Scientist: How does an antibody grip a surface where charged arginines sit among cysteines and exposed backbone? Burying a charge or a polar group costs energy unless something replaces the water around it. Our target is the insertion element iso-IS1N protein InsA from Shigella dysenteriae.

Its sequence is: MASVNIHCPRCQSAQVYRHGQNPKGHDRFRCRDCHRVFQLTYTYEARKPGIKELITEMAFNGAGVRDTARTLKIGINTVIRTLKNSRQSE

The starting antibody Fv is: VH: EVQLVQSGAEVKKPGASVKVSCKASGYTFTGDTIHWVRQAPGQGLEWIGGIYPGSGKKFYRRKFQGRVTMTADTSTSTVYMELSSLRSEDTAVYYCAREEEDILSFDYWGQGTLVTVSS VL: DVQVTQSPSSLSASVGDRVTITCRSSESIDEEDDYEVRSWYLHKPGKAPQLLIYEASNRASGVPDRFSGSGSGTDFTLTISSLQPEDFATYYCQQSYSGTETFGQGTKVEIK

The predicted pose of the binder on its target:
């Protein structure tokens, strides 16, 4: 798993922890400071056609999540979410 | 049953401050966030900010940053919102509302407090 | 700040009509999976707002099943399948995004 600092979108605290999943199976996070539950968001680059397939192809070829994000010019959290969703849907 | 009971109506002059209270009951006060939302005459709902009483952490809409202060008193299960440097545009009904920790929506609301700012 | 545009701003309908109200978020580069943070409220004069729908499609406790919510992407809707006399009210959508709570400008529903 990538080691990326996640910050609360409401209060900017780094005091966050994993807090279950939404109904679609995406990880949720809880902020210890303001109590907000949130999910990671994609950039608009991550919405371009074919990006999910490219992320999956790079992982199949052994690319790490940080290298994948850099190469595709997208957020590292987008890569992590996409790979998790690929496993769930088969 | 969850209840949020607010203080009574206020009449203020421009430049003054107002402090509205919201007393919570029927749930664990430190477990959920309390927000403030206002409605000016003939207008829609406008979010001001909120406070998590469990930590005392506050978060304000940028428009109100510097004019609003929210506090929580866990001994009385009461949240306060103070708005300073009042203008006529601040005339509104002010509501407190609970954000339940897992539904991310305002499920219980106070009855509203009318604040009138006039010369 | 993200803006939420609600349409229509008002409508008149008869008892039994199907009513649809739409909200659209402004576009942003961080858009994804916003359904959980979308809500609908009913507001009658002299009363506090009342939660109808949370997480885009879940009815709050005690809300009749004629109310339903749906949406994807930047658009989300509230539907009243068979309008009743007590449904006369102003309806607001809400979106929570990037730490800010934003309400639509409201839709006033008038019966008859």
């Amino acid at each position: 798993m990538a080691s990326v600092n996640i910050h609360c979108p409401r209060c900017q605290s780094a005091q966050v922890y994993r807090h279950g999943q939404n109904p679609k199976g995406h990880d949720r996070f809880r902020c210890r400071d303001c109590h907000r539950v949130f999910q990671l968001t994609y950039t608009y680059e991550a919405r371009k056609p074919g990006i999910k397939e490219l992320i999956t192809e790079m992982a199949f070829n052994g690319a790490g999540v940080r290298d994948t994000a850099r190469t595709l010019k997208i957020g590292i959290n987008t890569v992590i979410r996409t790979l998790k969703n690929s496993r769930q849907s088969e | 049953e969850v209840q949020l009971v607010q203080s009574g109506a206020e009449v203020k002059k421009p430049g003054a401050s107002v402090k509205v209270s919201c007393k919570a009951s029927g749930y664990t006060f430190t477990g959920d966030t309390i927000h403030w939302v206002r409605q000016a005459p003939g207008q829609g709902l406008e979010w001001i900010g909120g406070i998590y009483p469990g930590s005392g952490k506050k978060f304000y809409r940028r428009k109100f940053q510097g004019r609003v202060t929210m506090t929580a008193d866990t001994s009385t299960s009461t949240v306060y919102m103070e708005l300073s440097s009042l203008r006529s545009e601040d005339t509104a009904v002010y509501y407190c509302a609970r954000e339940e920790e897992d539904i991310l929506s305002f499920d219980y609301w106070g009855q509203g407090t009318l604040v009138t700012v006039s010369s | 700040d993200v803006q939420v545009t609600q349409s229509p701003s008002s409508l008149s309908a008869s008892v039994g009509d199907r009513v649809t109200i739409t909200c659209r978020s402004s576009e942003s580069i961080d858009e994804e999976d916003d359904y959980e943070v979308r809500s609908w409220y009913l507001h009658k004069p002299g009363k506090a707002p009342q939660l109808l729908i949370y997480e885009a499609s879940n009815r709050a406790s005690g809300v009749p099943d004629r109310f339903s919510g749906s949406g994807s992407g930047t658009d989300f809707t509230l539907t009243i399948s068979s309008l009743q006399p007590e449904d006369f009210a102003t309806y607001y959508c809400q979106q929570s995004y990037s730490g800010t709570e934003t309400f639509g400008q409201g839709t006033k529903v008038e019966i008859k």

Colleague: Every structure and outcome here is a computational prediction about the interface, not a measurement. Numbering runs sequentially along each chain. Initially, VH Y52, K57 and F59 gather around target C34, while VH E99 forms salt bridges with target R10 and R36.

Scientist: What happens with Y to N at VH position 52, S to N at VH 55, E to I at VL 36 and S to E at VL 96?

Colleague: Predicted binding is probably worse. VH Y52, VH S55 and VL S96 originally hydrogen-bond to target H35, D33 and R36, respectively. The new design has no reliable placement, so the cause is unclear.

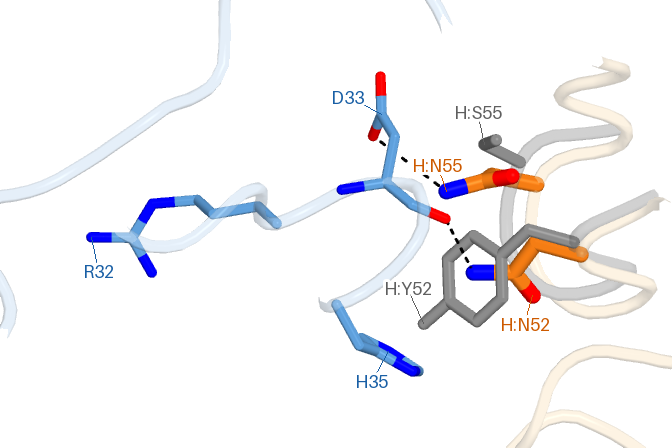
VH Y to N at 52 and S to N at 55 with target R32, D33 and H35; old side chains are gray, new ones orange and target residues blue. Dashes in these pictures mark polar contacts in a single prediction; only those that persist from model to model count as bonds in the text.

Scientist: And K to R at VH 57, E to Y at VH 101 and V to L at VL 37?

Colleague: Predicted affinity is about the same, so the start remains the parent sequence. VH R57 gains a salt bridge to target D33, while VH Y101 trades one with target R30 for packing and hydrogen bonding. Gains and losses may cancel.

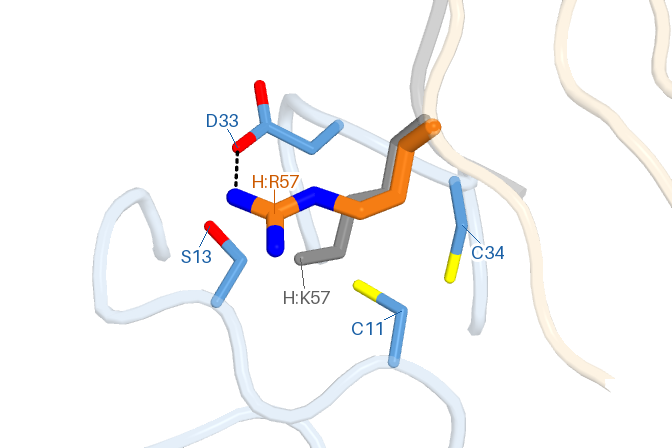
VH K to R at 57 with target C11, S13, D33 and C34.

Scientist: What about K to R at VH 57 with L to Q at VH 104 and E to D at VL 31?

Colleague: This is predicted to bind better and becomes the parent sequence. VH R57, with its broad charged head, reaches both target D33 and the C11 backbone. VH Q104 keeps leucine's packing against target V37 and adds hydrogen bonds to that residue's backbone and to target R36. VL D31 only grazes the target. The added polar contacts plausibly help, though no substitution can be credited alone.

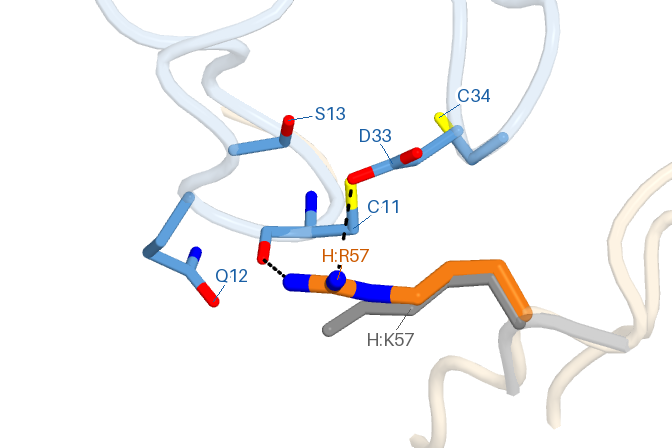
VH K to R at 57 with target C11, Q12, S13, D33 and C34.

Scientist: Suppose we take E to D at VL position 32?

Colleague: The modelled interface is about as good, and the substitution is not kept. A faint contact with target K24 becomes a backbone hydrogen bond, but VH T33 loses its bond to the target C34 backbone.

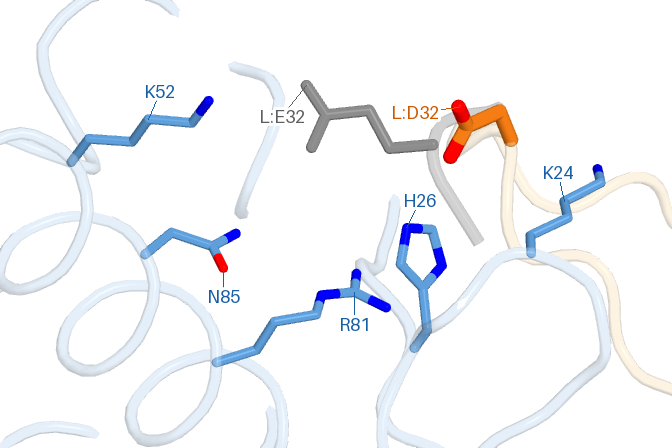
VL E to D at 32 with target K24, H26 and R81.

Scientist: How about T to Y at VH 33, S to Y at VH 55, R to H at VH 57 and G to W at VL 99?

Colleague: Predicted affinity is far lower. The original VH residues hydrogen-bond to target backbone at C34, D33 and C11. Bulky rings may crowd that patch, but there is no dependable pose to confirm it.

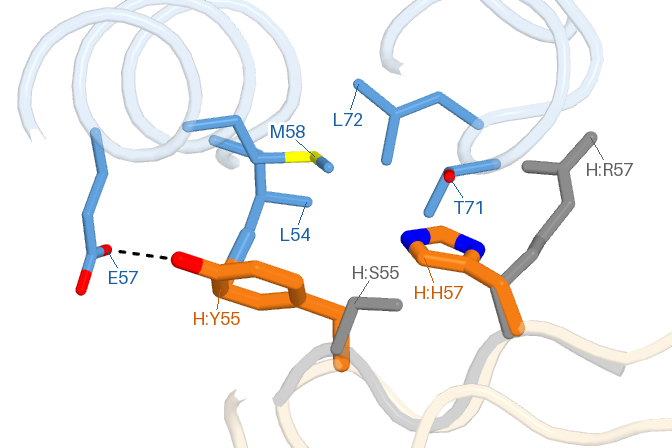
VH R to H at 57 and S to Y at 55 with target L54, E57, M58, T71 and L72.

Scientist: And, all in VH, T to E at 33, Y to H at 52, F to D at 59 and Q to A at 104?

Colleague: The modelled interface deteriorates sharply, leaving the placement uncertain. In the parent sequence, VH Y52 and F59 lie against target C34, and VH Q104 bonds to target R36 and V37. Losing packing and polar contacts together may be responsible.

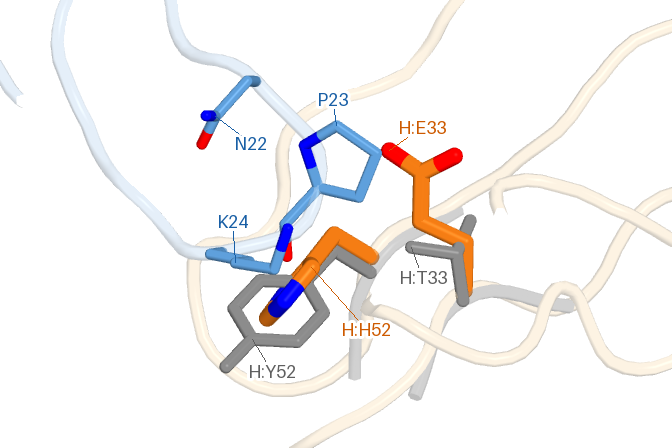
VH Y to H at 52 and T to E at 33 with target N22, P23 and K24.

Scientist: In VL, what do S to E at 28, D to H at 33 and E to W at 101 do?

Colleague: That design is predicted to bind far worse, with no trustworthy pose. VL S28 has no steady contact to lose, and VL D33 hydrogen-bonds to target H26. VL E101 pairs with target R10 and R36 through a charge that tryptophan lacks, making it a suspect.

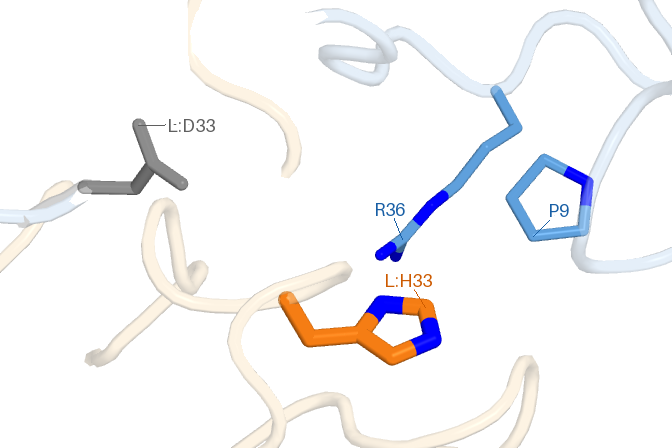
VL D to H at 33 with target P9 and R36.

Scientist: What of E to Y at VH 101, with D to G at 34, S to E at 96 and S to D at 98 in VL?

Colleague: Predicted affinity is lower. VL E96 gains a salt bridge to target R36, and VH Y101 rests against target R30 and H35. However, the pose moves and VL E101 loses its bridge to target R10, which may outweigh those gains.

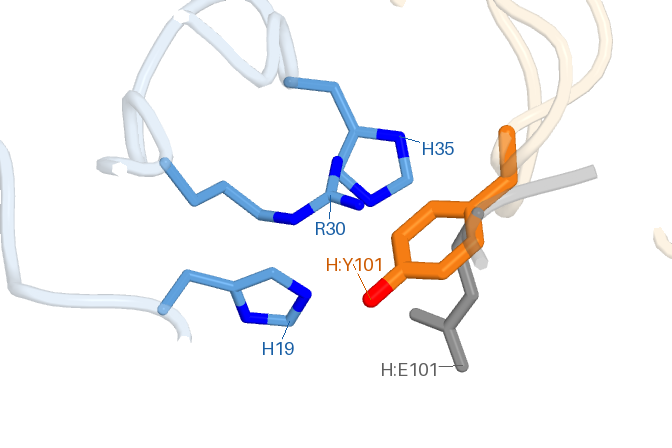
VH E to Y at 101 with target H19, R30 and H35.

Scientist: And Y to N at VH 52, D to G at VL 34 and S to E at VL 96?

Colleague: The modelled interface deteriorates. VL G34 gains backbone bonds to target Q39 and T41, but VH N52 gives up the ring's contacts with target C34 and H35. VL E96 meets target R36 without serine's hydrogen bond, possibly a poor exchange.

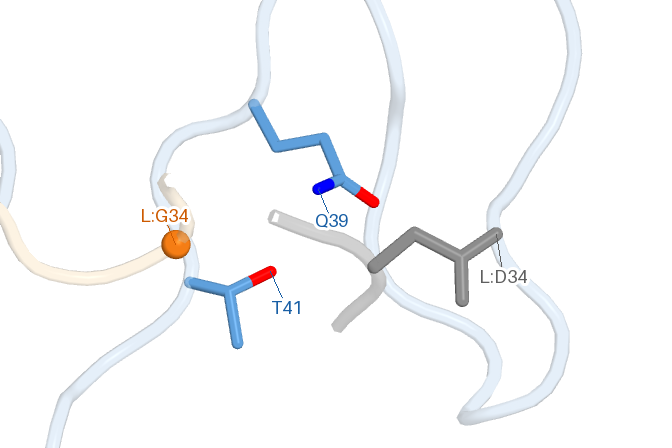
VL D to G at 34 with target Q39 and T41.

Scientist: What does Y to N at VH position 52 do alone?

Colleague: Predicted binding is essentially unchanged, and the parent sequence stays. Asparagine hydrogen-bonds to the target D33 backbone, apparently offsetting the lost ring as the binder shifts.

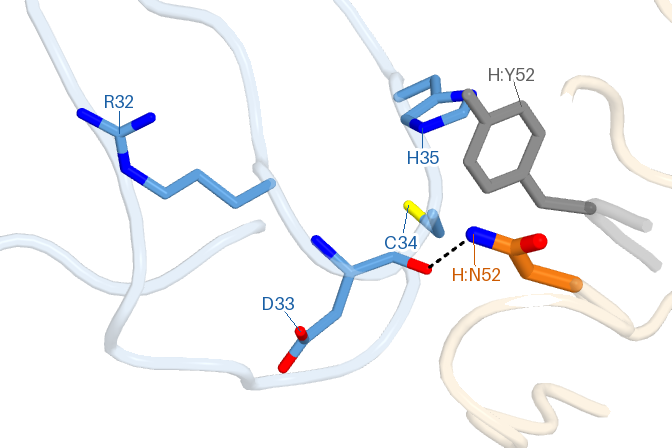
VH Y to N at 52 with target R32, D33, C34 and H35.

Scientist: And E to Y at VL position 101 alone?

Colleague: Predicted affinity is far lower, and no reliable pose emerges. Neutral tyrosine cannot replace the salt bridges to target R10 and R36. Together with the tryptophan design, this suggests the position needs a negative charge, has little room for a ring, or both.

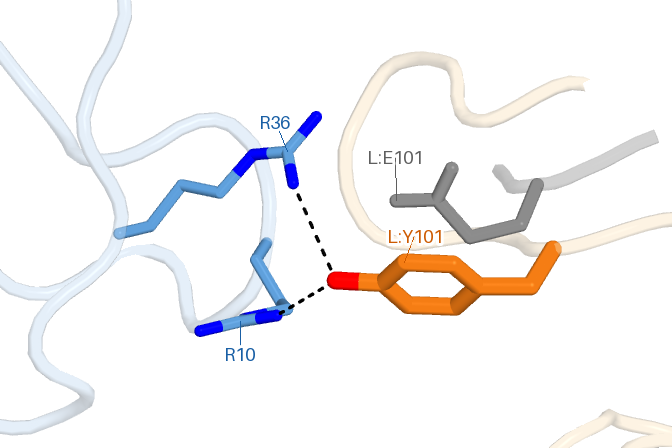
VL E to Y at 101 with target R10 and R36.

Scientist: What about D to H at VL position 33 alone?

Colleague: The modelled interface improves, giving a new parent sequence. The hydrogen bond to target H26 goes, and histidine only brushes target Q39, L40 and T41, so its contacts don't explain the gain. The pose shifts and brings VL Y35 against target P23, which may contribute.

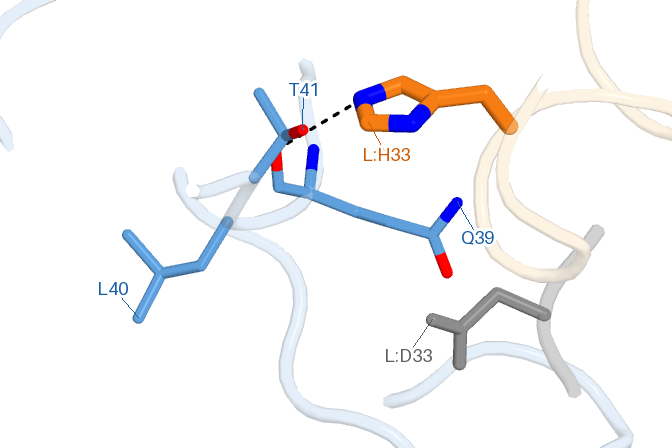
VL D to H at 33 with target Q39, L40 and T41.

Scientist: Suppose we combine Y to N at VH 52, H back to D at VL 33 and S to D at VL 98?

Colleague: It is predicted to bind worse. VL D33 now bonds to target T41, but VH G31 and T33 lose hydrogen bonds to target H35 and C34. Undoing the favorable histidine is a plausible cause, though it isn't isolated here.

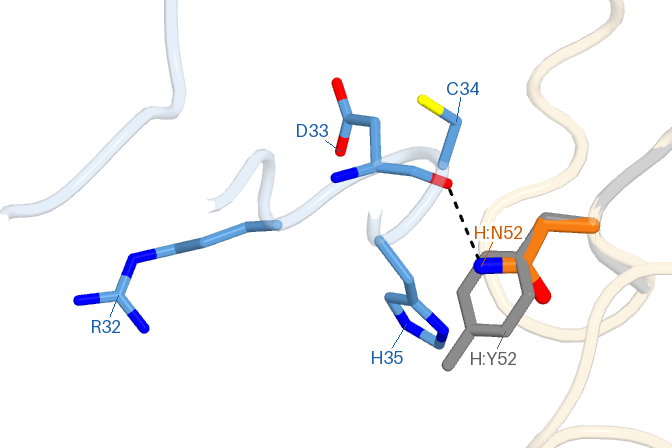
VH Y to N at 52 with target R32, D33, C34 and H35.

Scientist: How does E to Y at VH position 101 fare by itself?

Colleague: Predicted affinity is lower. Tyrosine lies against target R30 and H35 and hydrogen-bonds to R30, but glutamate's salt bridge goes. VH Y52 also loses its bond to target H35. In this setting, the packing seems not to repay the losses.

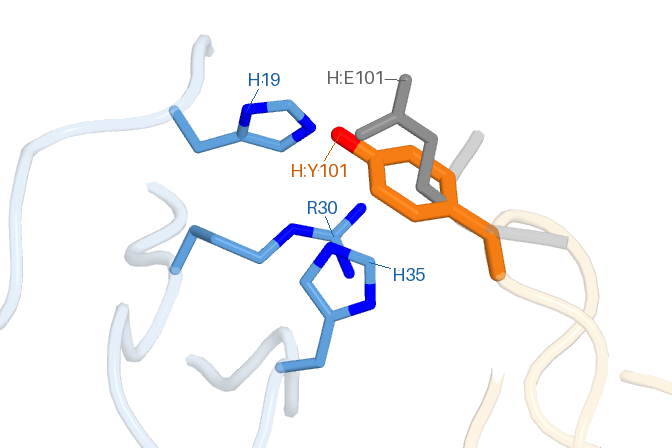
VH E to Y at 101 with target H19, R30 and H35.

Scientist: And Y to N at VH 52, with S to D at both VL 96 and VL 98?

Colleague: Predicted affinity holds roughly level, so the parent sequence stays. VL D96 forms a salt bridge with target R36 and VL D98 contacts target I76, while VH T33 and VH H35 lose hydrogen bonds. Extra acid brings no evident net benefit.

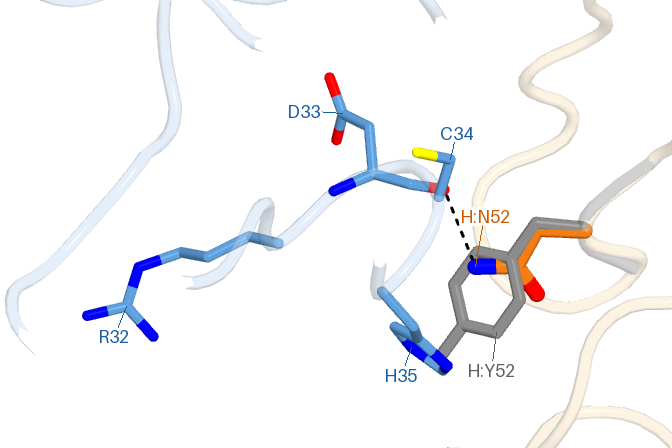
VH Y to N at 52 with target R32, D33, C34 and H35.

Scientist: What about F to D at VH position 59?

Colleague: The design is predicted to bind far worse and cannot be placed reliably. Phenylalanine rests against target R10 and C34. An acid might seem a natural partner for arginine, but this spot appears to need a broad nonpolar surface.

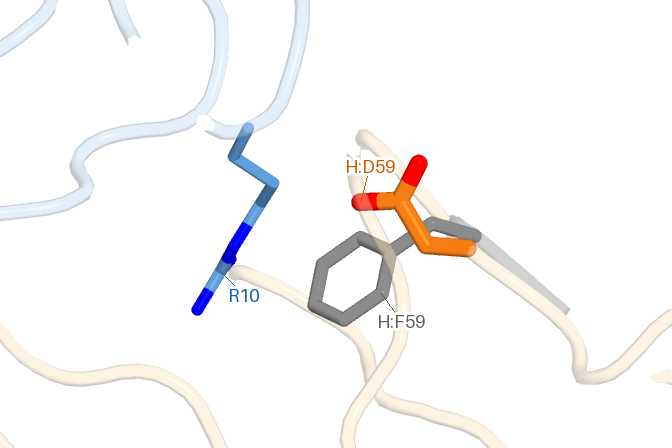
VH F to D at 59 with target R10.

Scientist: And Y to N at 52, S to N at 55 and E to Y at 101 in VH, with V to L at VL 37?

Colleague: Predicted affinity is higher, and this becomes the parent sequence. VH N52 and N55 both bond to the target D33 backbone, VH Y101 lies against target R30 and H35, and VL L37 makes only glancing contact. The pose shifts, bringing VH W47 onto target R10. Alone, VH N52 is neutral in an earlier parent sequence and VH Y101 is unfavorable, so the substitutions may depend on one another.

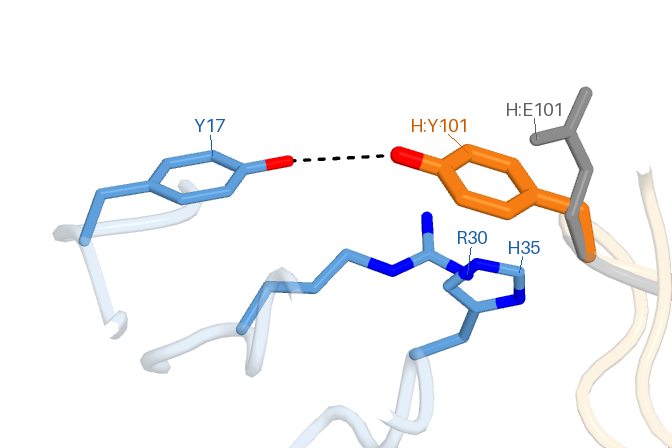
VH E to Y at 101 with target Y17, R30 and H35.

Scientist: Which design comes out best overall?

Colleague: That one, which is predicted to bind far better than the start, with moderate confidence in its modelled interface. It carries N52, N55, R57, Y101 and Q104 in VH, and D31, H33 and L37 in VL.

Its sequence is: VH: EVQLVQSGAEVKKPGASVKVSCKASGYTFTGDTIHWVRQAPGQGLEWIGGINPGNGRKFYRRKFQGRVTMTADTSTSTVYMELSSLRSEDTAVYYCAREEYDIQSFDYWGQGTLVTVSS VL: DVQVTQSPSSLSASVGDRVTITCRSSESIDDEHDYELRSWYLHKPGKAPQLLIYEASNRASGVPDRFSGSGSGTDFTLTISSLQPEDFATYYCQQSYSGTETFGQGTKVEIK

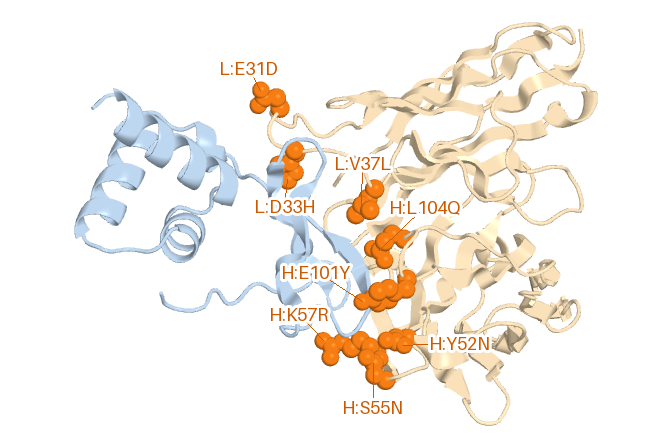
The final complex, with the target pale blue, the binder pale orange and side chains that differ from the start as orange spheres.

Scientist: So what does this target want from a binder?

Colleague: The predictions favor acids at VH 99 and VL 101 facing target R10 and R36, and an aromatic ring at VH 59 against target R10 and C34. Around that core, they favor arginine at VH 57 for target D33, glutamine at VH 104 for target R36 and V37, and small polar residues at VH 52 and 55 for the target backbone, although these gains come in combinations. Histidine is preferred to aspartate at VL 33, while tyrosine at VH 101 suits only certain combinations. They argue against an aromatic at VL 101, an acid at VH 59, several bulky additions around the target's cysteines, and assuming that another salt bridge always makes a better interface.